The starting design was an antibody Fv directed against the small subunit of an assimilatory nitrite reductase (NAD(P)H) from Acidobacteriota, and it sat with loops from both chains spread across a surface of strands, loops and a short helical stretch. All structures and binding outcomes described here were predicted by computation, and none was measured in the laboratory.

Target sequence: MSWIRITNAADFPLREGRAVTLGGEEIAIFNLGERFLAVSNRCPHRGGPLADGILSGDSVVCPLHAWKVCLTSGEVKRPPEQDACARTFPVKVVDGVVHVQWAAVQAEAA

Starting design: VH: EVQLVESGGGLVQPGGSLRLSCAASGFTFSTSHMHWVRQAPGKGLEWVAVILVSSGTTAYADSVKGRFTISADTSKNTAYLQMNSLRAEDTAVYYCARPDPSAELALAYWGQGTLVTVSS VL: DIQMTQSPSSLSASVGDRVTITCRASQDIDDVLAWYQQKPGKAPKLLIYSADNLQSGVPSRFSGSGSGTDFTLTISSLQPEDFATYYCQQYFEVPYTFGQGTKVEIK

Backbone model:
């Protein structure tokens, strides 16, 4: 796992998401003000683009199907009692630049 | 503050085409969701389409799939509805609408609408 | 697609009456439902989102309830400006769908 430099923190509007692609994987990164959080850009429901979603507290509402996904844990808050989670990624800001901890996922063996 | 202004409505013959515009101001357009909702005279509301402006992702009602195309131009802060192969049942007032984050995905802002009449 | 069915299609009421309008979804939509008010010649106005949350600037006599498939809009004491058509709308999944509307008329 390595820290990947993304871009300046100033390029992320407050309480909005941006999608980035690392190794073919789309990651939604959100500026919450005092911290940044990152999840897979694919909603656990049907893959809706979470970076385009609407923030509600520390969660994002999927723009197509209104599932609410916690950005800290990846847990689906609405609807309740879902087994599926969004993958989360550590984020840090170093010298005003957003970094995401990511590693290429090995192709799944048959 | 937030304003949505539809234009481009008018009289068109069946099988014709028309492009509606929704000029937006008072909010960040490039990361917004823009919807079209229509209402036939004396009838209820029917959702037509959405575009997620940032990604360009779209979705359509079954009644218009293949005939209508929603798009957006961020340099003009304008959403469009290209309507082809128009039918009499497409006659309606067409509203553009958008959510406000405080109300999640519910359509908090609406334009005043533009009338499309499809008639011989 | 999710079908939204409103009841009644119309009603007559007097100022001061308690008015109840129902909306039924053809499948479970959790609480992902909005209510709109529309007056003749005007665009719809959002009243309630997420089934029971009052939109900013909407009078407190409006309230919503329900979850799953059955939802209710209540006006506790009808005012002259409340004579309008009311629509429910699911936004649980695309394509989004509206109920057919309920016209509230003066008695």
């Amino acid at each position: 796992m390595s820290w990947i430099r993304i871009t300046n923190a100033a390029d992320f509007p407050l309480r909005e998401g941006r999608a980035v692609t690392l190794g073919g994987e789309e990651i939604a990164i959100f500026n919450l003000g005092e911290r940044f959080l990152a999840v897979s850009n694919r909603c656990p429901h049907r893959g809706g683009p979470l970076a385009d979603g609407i923030l509600s507290g520390d969660s994002v509402v999927c723009p197509l199907h209104a599932w609410k996904v916690c950005l800290t844990s990846g847990e689906v808050k609405r609807p309740p009692e879902q087994d599926a989670c969004a993958r989360t990624f550590p984020v840090k800001v170093v010298d005003g630049v957003v970094h995401v901890q990511w590693a290429a996922v090995q192709a799944e063996a048959a | 503050e937030v304003q949505l202004v539809e234009s481009g409505g008018g009289l068109v013959q069946p099988g014709g085409s028309l492009r509606l515009s929704c000029a937006a101001s008072g909010f960040t357009f490039s990361t917004s969701h823009m919807h079209w909702v229509r209402q036939a005279p004396g009838k209820g509301l029917e959702w037509v389409a959405v575009i997620l402006v940032s990604s360009g992702t779209t979705a359509y009602a079954d009644s218009v799939k293949g005939r209508f195309t929603i798009s957006a131009d961020t340099s003009k802060n304008t959403a469009y509805l290209q309507m082809n192969s128009l039918r009499a049942e497409d006659t309606a007032v067409y509203y553009c609408a958008r959510p406000d984050p405080s109300a999640e995905l519910a359509l908090a802002y609406w334009g005043q609408g533009t009338l499309v009449t499809v008639s011989s | 697609d999710i079908q939204m069915t409103q009841s009644p299609s119309s009603l007559s009421a007097s100022v001061g009456d308690r008015v109840t309008i129902t909306c039924r979804a053809s499948q479970d939509i959790d609480d992902v439902l909005a209510w709109y008010q529309q007056k003749p010649g005007k665009a719809p106005k959002l009243l309630i989102y997420s089934a029971d949350n009052l939109q900013s600037g909407v009078p407190s006599r409006f309230s919503g309830s329900g979850s799953g498939t059955d939802f209710t809009l209540t006006i506790s004491s009808l005012q002259p400006e409340d004579f309008a058509t009311y629509y429910c709308q699911q936004y649980f999944e695309v394509p989004y769908t509206f109920g057919q509307g309920t016209k509230v008329e003066i008695k």

Residues were numbered sequentially along each chain, not by an antibody convention. Heavy S55 hydrogen-bonded to target D52, heavy H33 to the backbone of the same residue, and heavy T31 to target E16. Heavy H33, L52, P99 and L105 together covered a nonpolar patch formed by target P49, I54, V61, P63, L64 and A66, while heavy E104 made salt bridges with target K68 and R78. Light V94 and Y96 hydrogen-bonded to the target backbone at L64 and P63, respectively. Light E93 rested on target H65, light V32 on target A66 and R78, and light D30 on target P79.

The first mutant, light Y96F, removed the hydroxyl from the tyrosine that bonded to the backbone of target P63. With Y96F installed, the Fv was predicted to be a roughly equivalent binder, and the starting design was retained. The phenylalanine lost the hydrogen bond but lay against target L64, so nonpolar contact may have made up the difference.

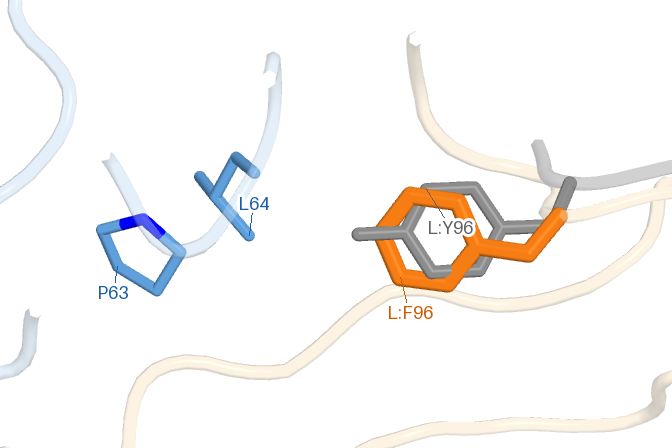
Light Y96F beside target P63 and L64, with the old side chain in gray, the new one in orange and target residues in blue. These views use one predicted model apiece and draw its polar contacts as dashes; the text follows the consensus of the predictions, so the two can differ.

Heavy S55L+P99R replaced the serine bonded to target D52 and the proline resting on target I54. For binding to the target, the pair was computed to be detrimental. The leucine touched target D52 without a hydrogen bond, and the arginine left target I54 to bond with the backbone of target P63. Heavy T31 also lost target E16, and heavy E104 lost target V61, suggesting a wider disturbance that could not be assigned to either mutation.

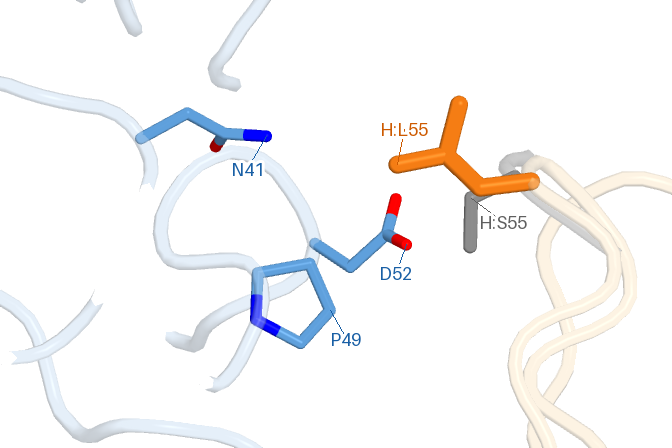
Heavy S55L with target N41, P49 and D52.

Heavy S54D altered a serine that only grazed target D52. Scoring S54D suggested essentially unchanged binding in the model, and it was not kept. The new carboxylate lay near the like charge of target D52, but any repulsion appeared to be small or offset.

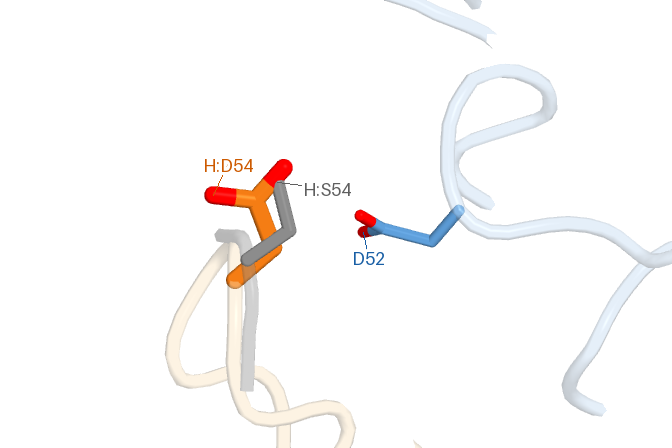
Heavy S54D next to target D52.

The next mutant combined heavy T28I+L52I+S55I with light D31L. Heavy L52 had lain against target P49, D52, P63 and L64, and heavy S55 had bonded to target D52, whereas heavy T28 and light D31 had merely brushed target E16 and R78, respectively. With these installed, the Fv was expected to be a far inferior binder. It could not be placed reliably on the target, so no new contacts could be read. Beta-branched side chains may have fitted badly around target D52, although no mutation was isolated.

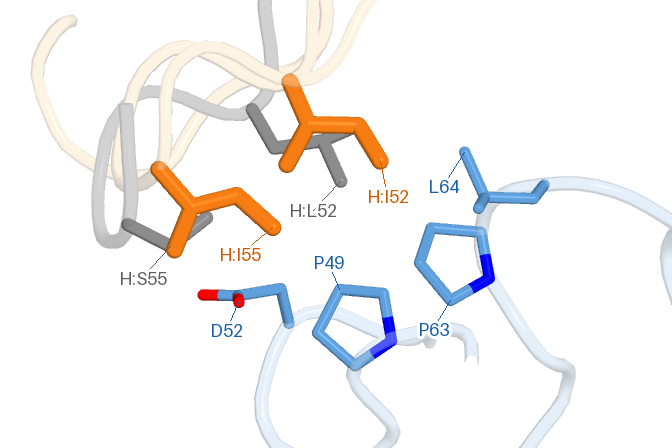
Heavy L52I+S55I with target P49, D52, P63 and L64.

Heavy S54A removed the hydroxyl from the serine at the margin of target D52. For binding to the target, S54A was predicted to be beneficial, and this mutant became the best design so far. The alanine made just as little contact as the serine, so the contacts did not explain the gain.

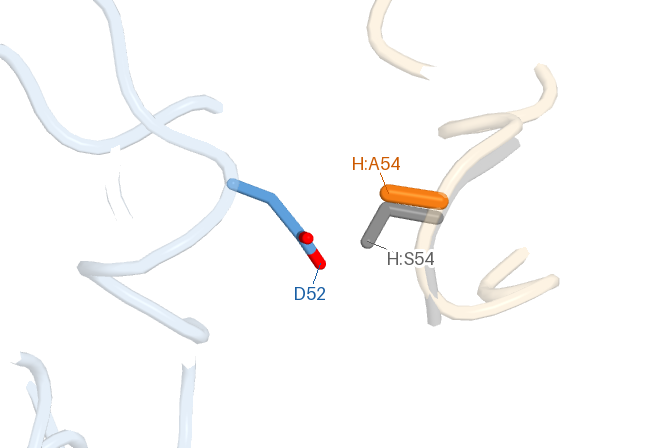
Heavy S54A next to target D52.

Light D31Y replaced an aspartate that, in the best design so far, formed a salt bridge with target R78. Scoring D31Y suggested poorer predicted binding. The tyrosine hydrogen-bonded to that arginine and lay against it, but light D30 and V32 both lost their contact with it. A neutral ring was probably an inadequate exchange for the charge pair and the neighbouring packing.

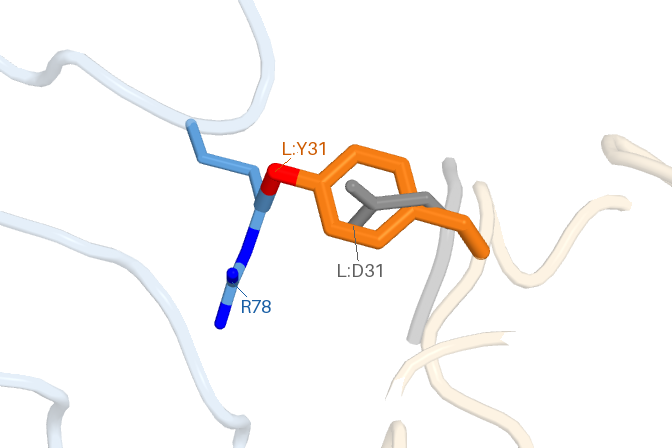
Light D31Y beside target R78.

Heavy S55H put an imidazole in place of the serine bonded to target D52. With S55H installed, the Fv was modelled as a much weaker binder. The histidine still hydrogen-bonded to target D52 and also pressed against it. A hydrogen bond alone therefore seemed insufficient, and the small size of serine may have mattered as well.

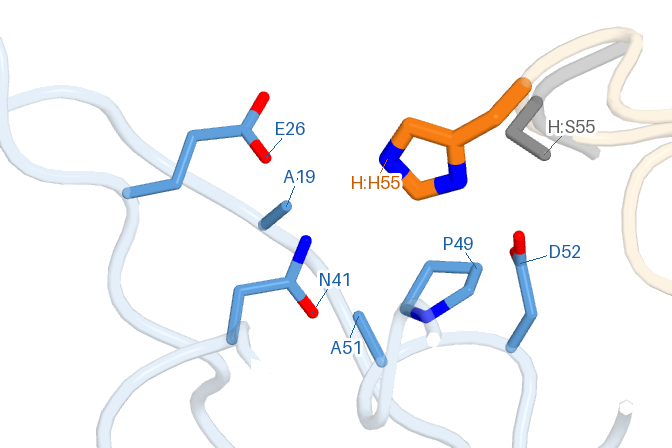
Heavy S55H among target A19, E26, N41, P49, A51 and D52.

Heavy S55T + light F92D changed the same serine together with a phenylalanine that skimmed target L64, H65, A66 and W67. For binding to the target, the combination was predicted to be strongly detrimental. No dependable arrangement of the complex emerged. The added methyl group near target D52, the exchange of an aromatic ring for a charge, or both could have been responsible.

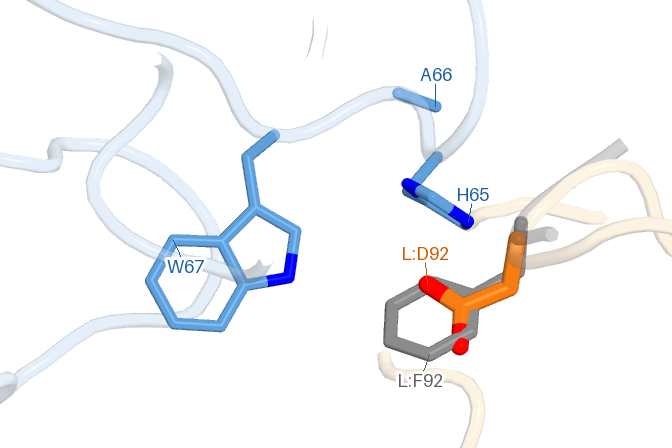
Light F92D with target H65, A66 and W67.

Light D30R reversed the charge of an aspartate that now lay against target R78. Scoring D30R suggested far poorer binding in the model. The arginine contacted target P80 instead, and light V32 lost its contact with target A66. Repulsion between the new positive charge and target R78 was a plausible cause.

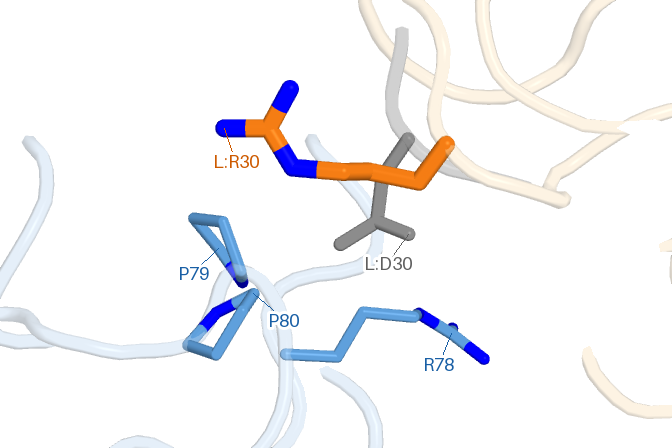
Light D30R with target R78, P79 and P80.

Heavy A54Y + light D30V replaced the alanine at the edge of target D52 and the aspartate against target R78. With both installed, the Fv was predicted to be a superior binder, and it became the best design so far. The tyrosine lay across target R18, A51 and D52 and hydrogen-bonded to the backbone of target A19, while the valine contacted target R78 and P79. Heavy S55 gained a backbone hydrogen bond to target D52, though light E93 lost target H65. The ring probably covered unused surface, and the valine plausibly suited the proline and the arginine's aliphatic stem, but their contributions could not be separated.

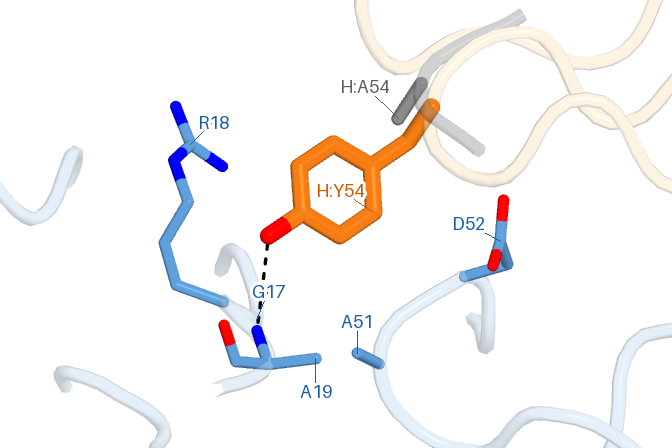
Heavy A54Y with target G17, R18, A19, A51 and D52.

Heavy V53T + light F92Y introduced hydroxyls at two positions of marginal contact, the valine near target D52 and the phenylalanine near target H65, W67 and P79. For binding to the target, the pair was computed to be detrimental. Neither new residue made firm contact. Light E93 regained target H65 and light V94 gained a backbone hydrogen bond to target L64, but light Y96 lost both its hydrogen bond and its packing with that leucine. These mixed changes offered no clear explanation.

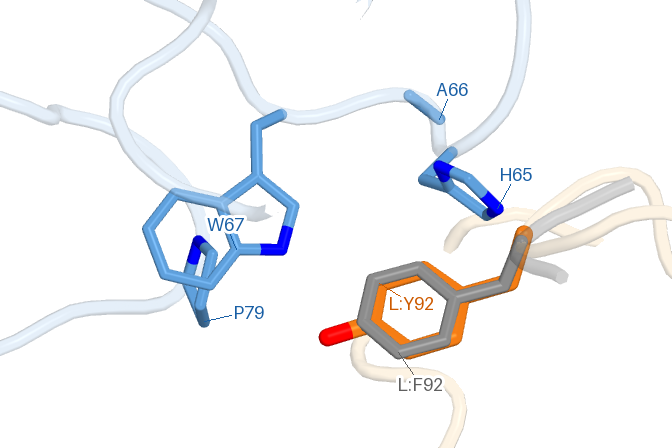
Light F92Y with target H65, A66, W67 and P79.

Heavy Y54H+S55Q+P99I was combined with light Y96H. This altered the heavy tyrosine spanning target R18, A19, A51 and D52, the serine bonded to target D52, the proline on target I54, and the light tyrosine bonded to the backbone of target P63 and L64. Scoring the set suggested poorer predicted binding. Heavy H54 kept only target R18, and light H96 only the bond to target L64, while heavy Q55 and I99 still reached target D52 and I54, respectively. Heavy P101 gained target I54 and light F92 gained target W67, but heavy E104 lost target V61 and heavy L105 lost target I54. The shorter reach of the histidines may have contributed, as may the bulk of the glutamine.

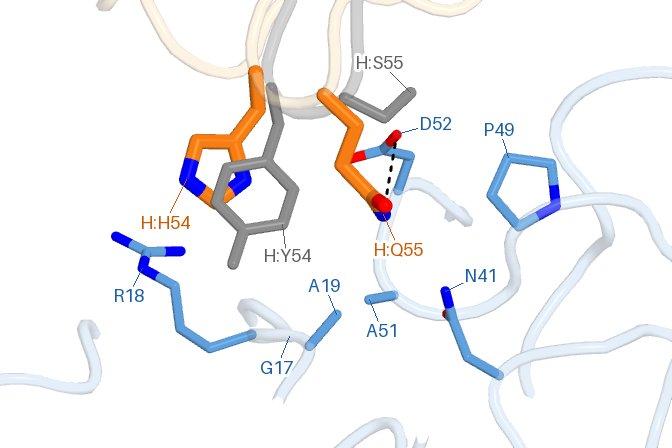
Heavy Y54H+S55Q with target R18, A19, P49, A51 and D52.

Another mutant joined heavy H33R+S55T+L105K to light Y91R. Heavy H33 and S55 had bonded to target D52, heavy H33 and L105 had shared target I54 and P63, and the leucine had also covered target V61 and A66. Light Y91 had only skirted target L64, H65 and A66. With these mutations installed, the Fv was expected to be a far inferior binder, and its position on the target was uncertain. Long cationic side chains probably suited this largely nonpolar patch poorly, though the threonine could also have contributed.

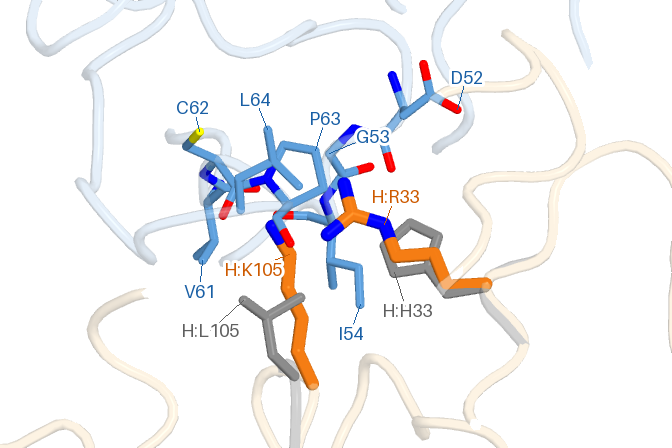
Heavy H33R+L105K, laid onto the pose of the earlier design, with target D52, I54, V61, C62 and P63.

Heavy M34I changed a methionine that had no consistent contact with the target. For binding, M34I was predicted to be about neutral, and it was not carried forward. The isoleucine likewise made no lasting contact, which probably accounted for the result, although light V94 gained packing against target L64.

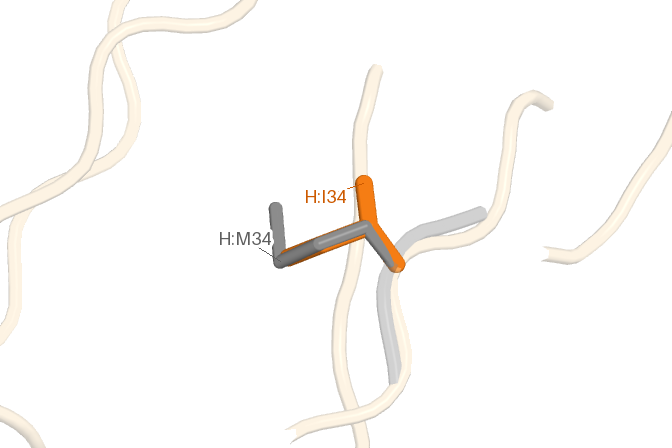
Heavy M34I, with no target residue near enough to be drawn.

Heavy S55N replaced the serine that now held target D52 through both backbone and side chain. Scoring S55N suggested much poorer binding in the model. The asparagine bonded to target D52 and lay against it, but the backbone bond disappeared. Heavy L52 also lost target D52, and heavy Y54 lost target A19 and A51. Even a modestly larger side chain thus seemed to push the surrounding loop out of place.

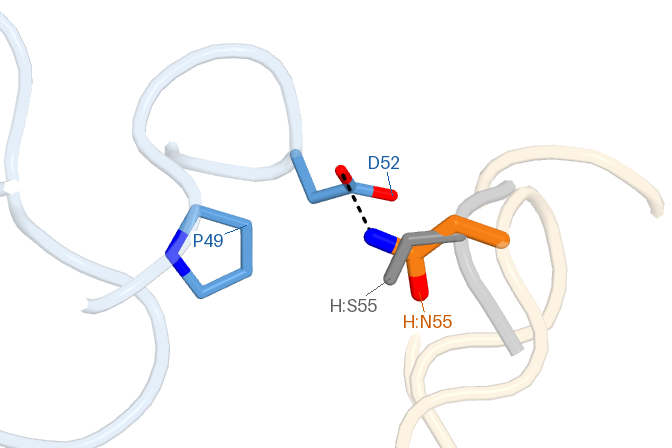
Heavy S55N with target P49 and D52.

Heavy V53T+A103L+L105N was combined with light F92Y. Heavy L105 had covered target I54, V61, P63 and A66, whereas heavy A103 had no stable contact, heavy V53 grazed target D52, and light F92 grazed target H65, W67 and P79. With all four installed, the Fv was predicted to be a superior binder, and the mutations were kept. Heavy N105 hydrogen-bonded to the backbone of target C62, and light Y92 bonded to target W67 and, backbone to backbone, to target A66. Heavy T53 remained marginal, and heavy L103 found no steady partner. Heavy T57 gained target P49 and heavy E104 gained target S56, while light D31 lost its salt bridge and light Y96 its bonds to the target backbone. Because heavy V53T + light F92Y had been unfavorable as a pair, the gain appeared to require heavy A103L, L105N or both, perhaps through a small reseating that allowed the new hydrogen bonds.

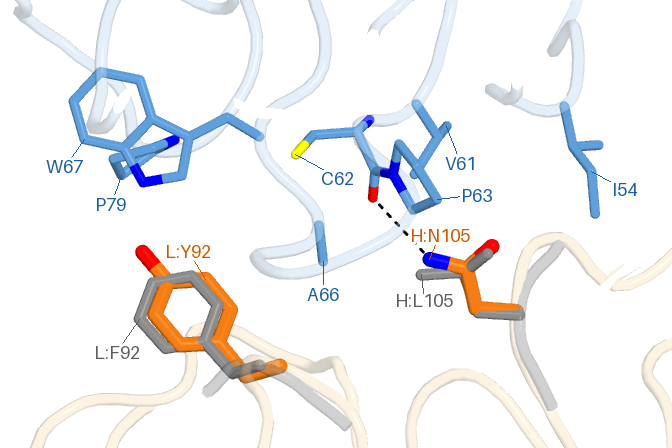
Heavy L105N + light F92Y with target I54, V61, C62, P63, A66, W67 and P79.

This last mutant was the best design overall, with a confidently modelled interface and predicted binding far better than that of the start. It carried heavy V53T+S54Y+A103L+L105N and light D30V+F92Y.

Final design: VH: EVQLVESGGGLVQPGGSLRLSCAASGFTFSTSHMHWVRQAPGKGLEWVAVILTYSGTTAYADSVKGRFTISADTSKNTAYLQMNSLRAEDTAVYYCARPDPSLENALAYWGQGTLVTVSS VL: DIQMTQSPSSLSASVGDRVTITCRASQDIVDVLAWYQQKPGKAPKLLIYSADNLQSGVPSRFSGSGSGTDFTLTISSLQPEDFATYYCQQYYEVPYTFGQGTKVEIK

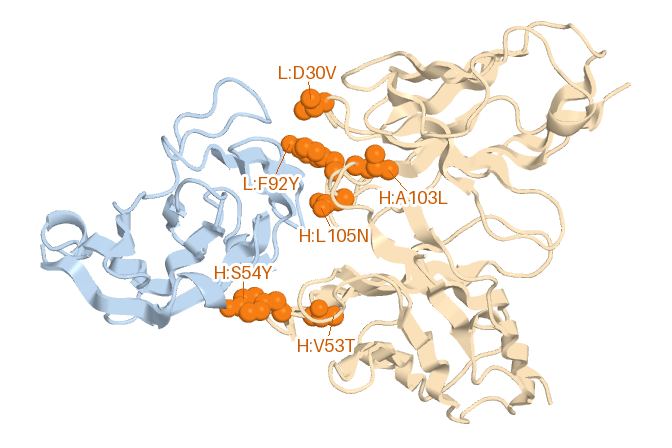
The whole final complex, with the target in pale blue, the binder in pale orange and side chains that differ from the start as orange spheres.

Taken together, the predictions favored a binder that fitted closely around target D52, with a small hydrogen-bonding serine at heavy 55 and a tyrosine at heavy 54 reaching target R18 and A19. Heavy H33, L52 and P99 covered the adjoining nonpolar surface, although they were only ever changed in combination. Heavy T31 on target E16 and the acidic heavy E104 on target K68 and R78 also carried the interface, but were never varied. In the light chain, the favored design placed valines at 30 and 32 against target R78 and followed the target from L64 to W67 with residues 92 to 94. Neutral hydrogen-bonding side chains, asparagine at heavy 105 and tyrosine at light 92, were favored as part of a set of mutations, with no evidence that either helped alone.

The predictions disfavored anything larger than serine at heavy 55, where every mutant fared worse even when a hydrogen bond to target D52 survived. They also disfavored a positive charge at light 30, a tyrosine in place of light D31, and combinations that brought new charges into the middle of the interface, at heavy 33, 99 and 105 or light 91 and 92.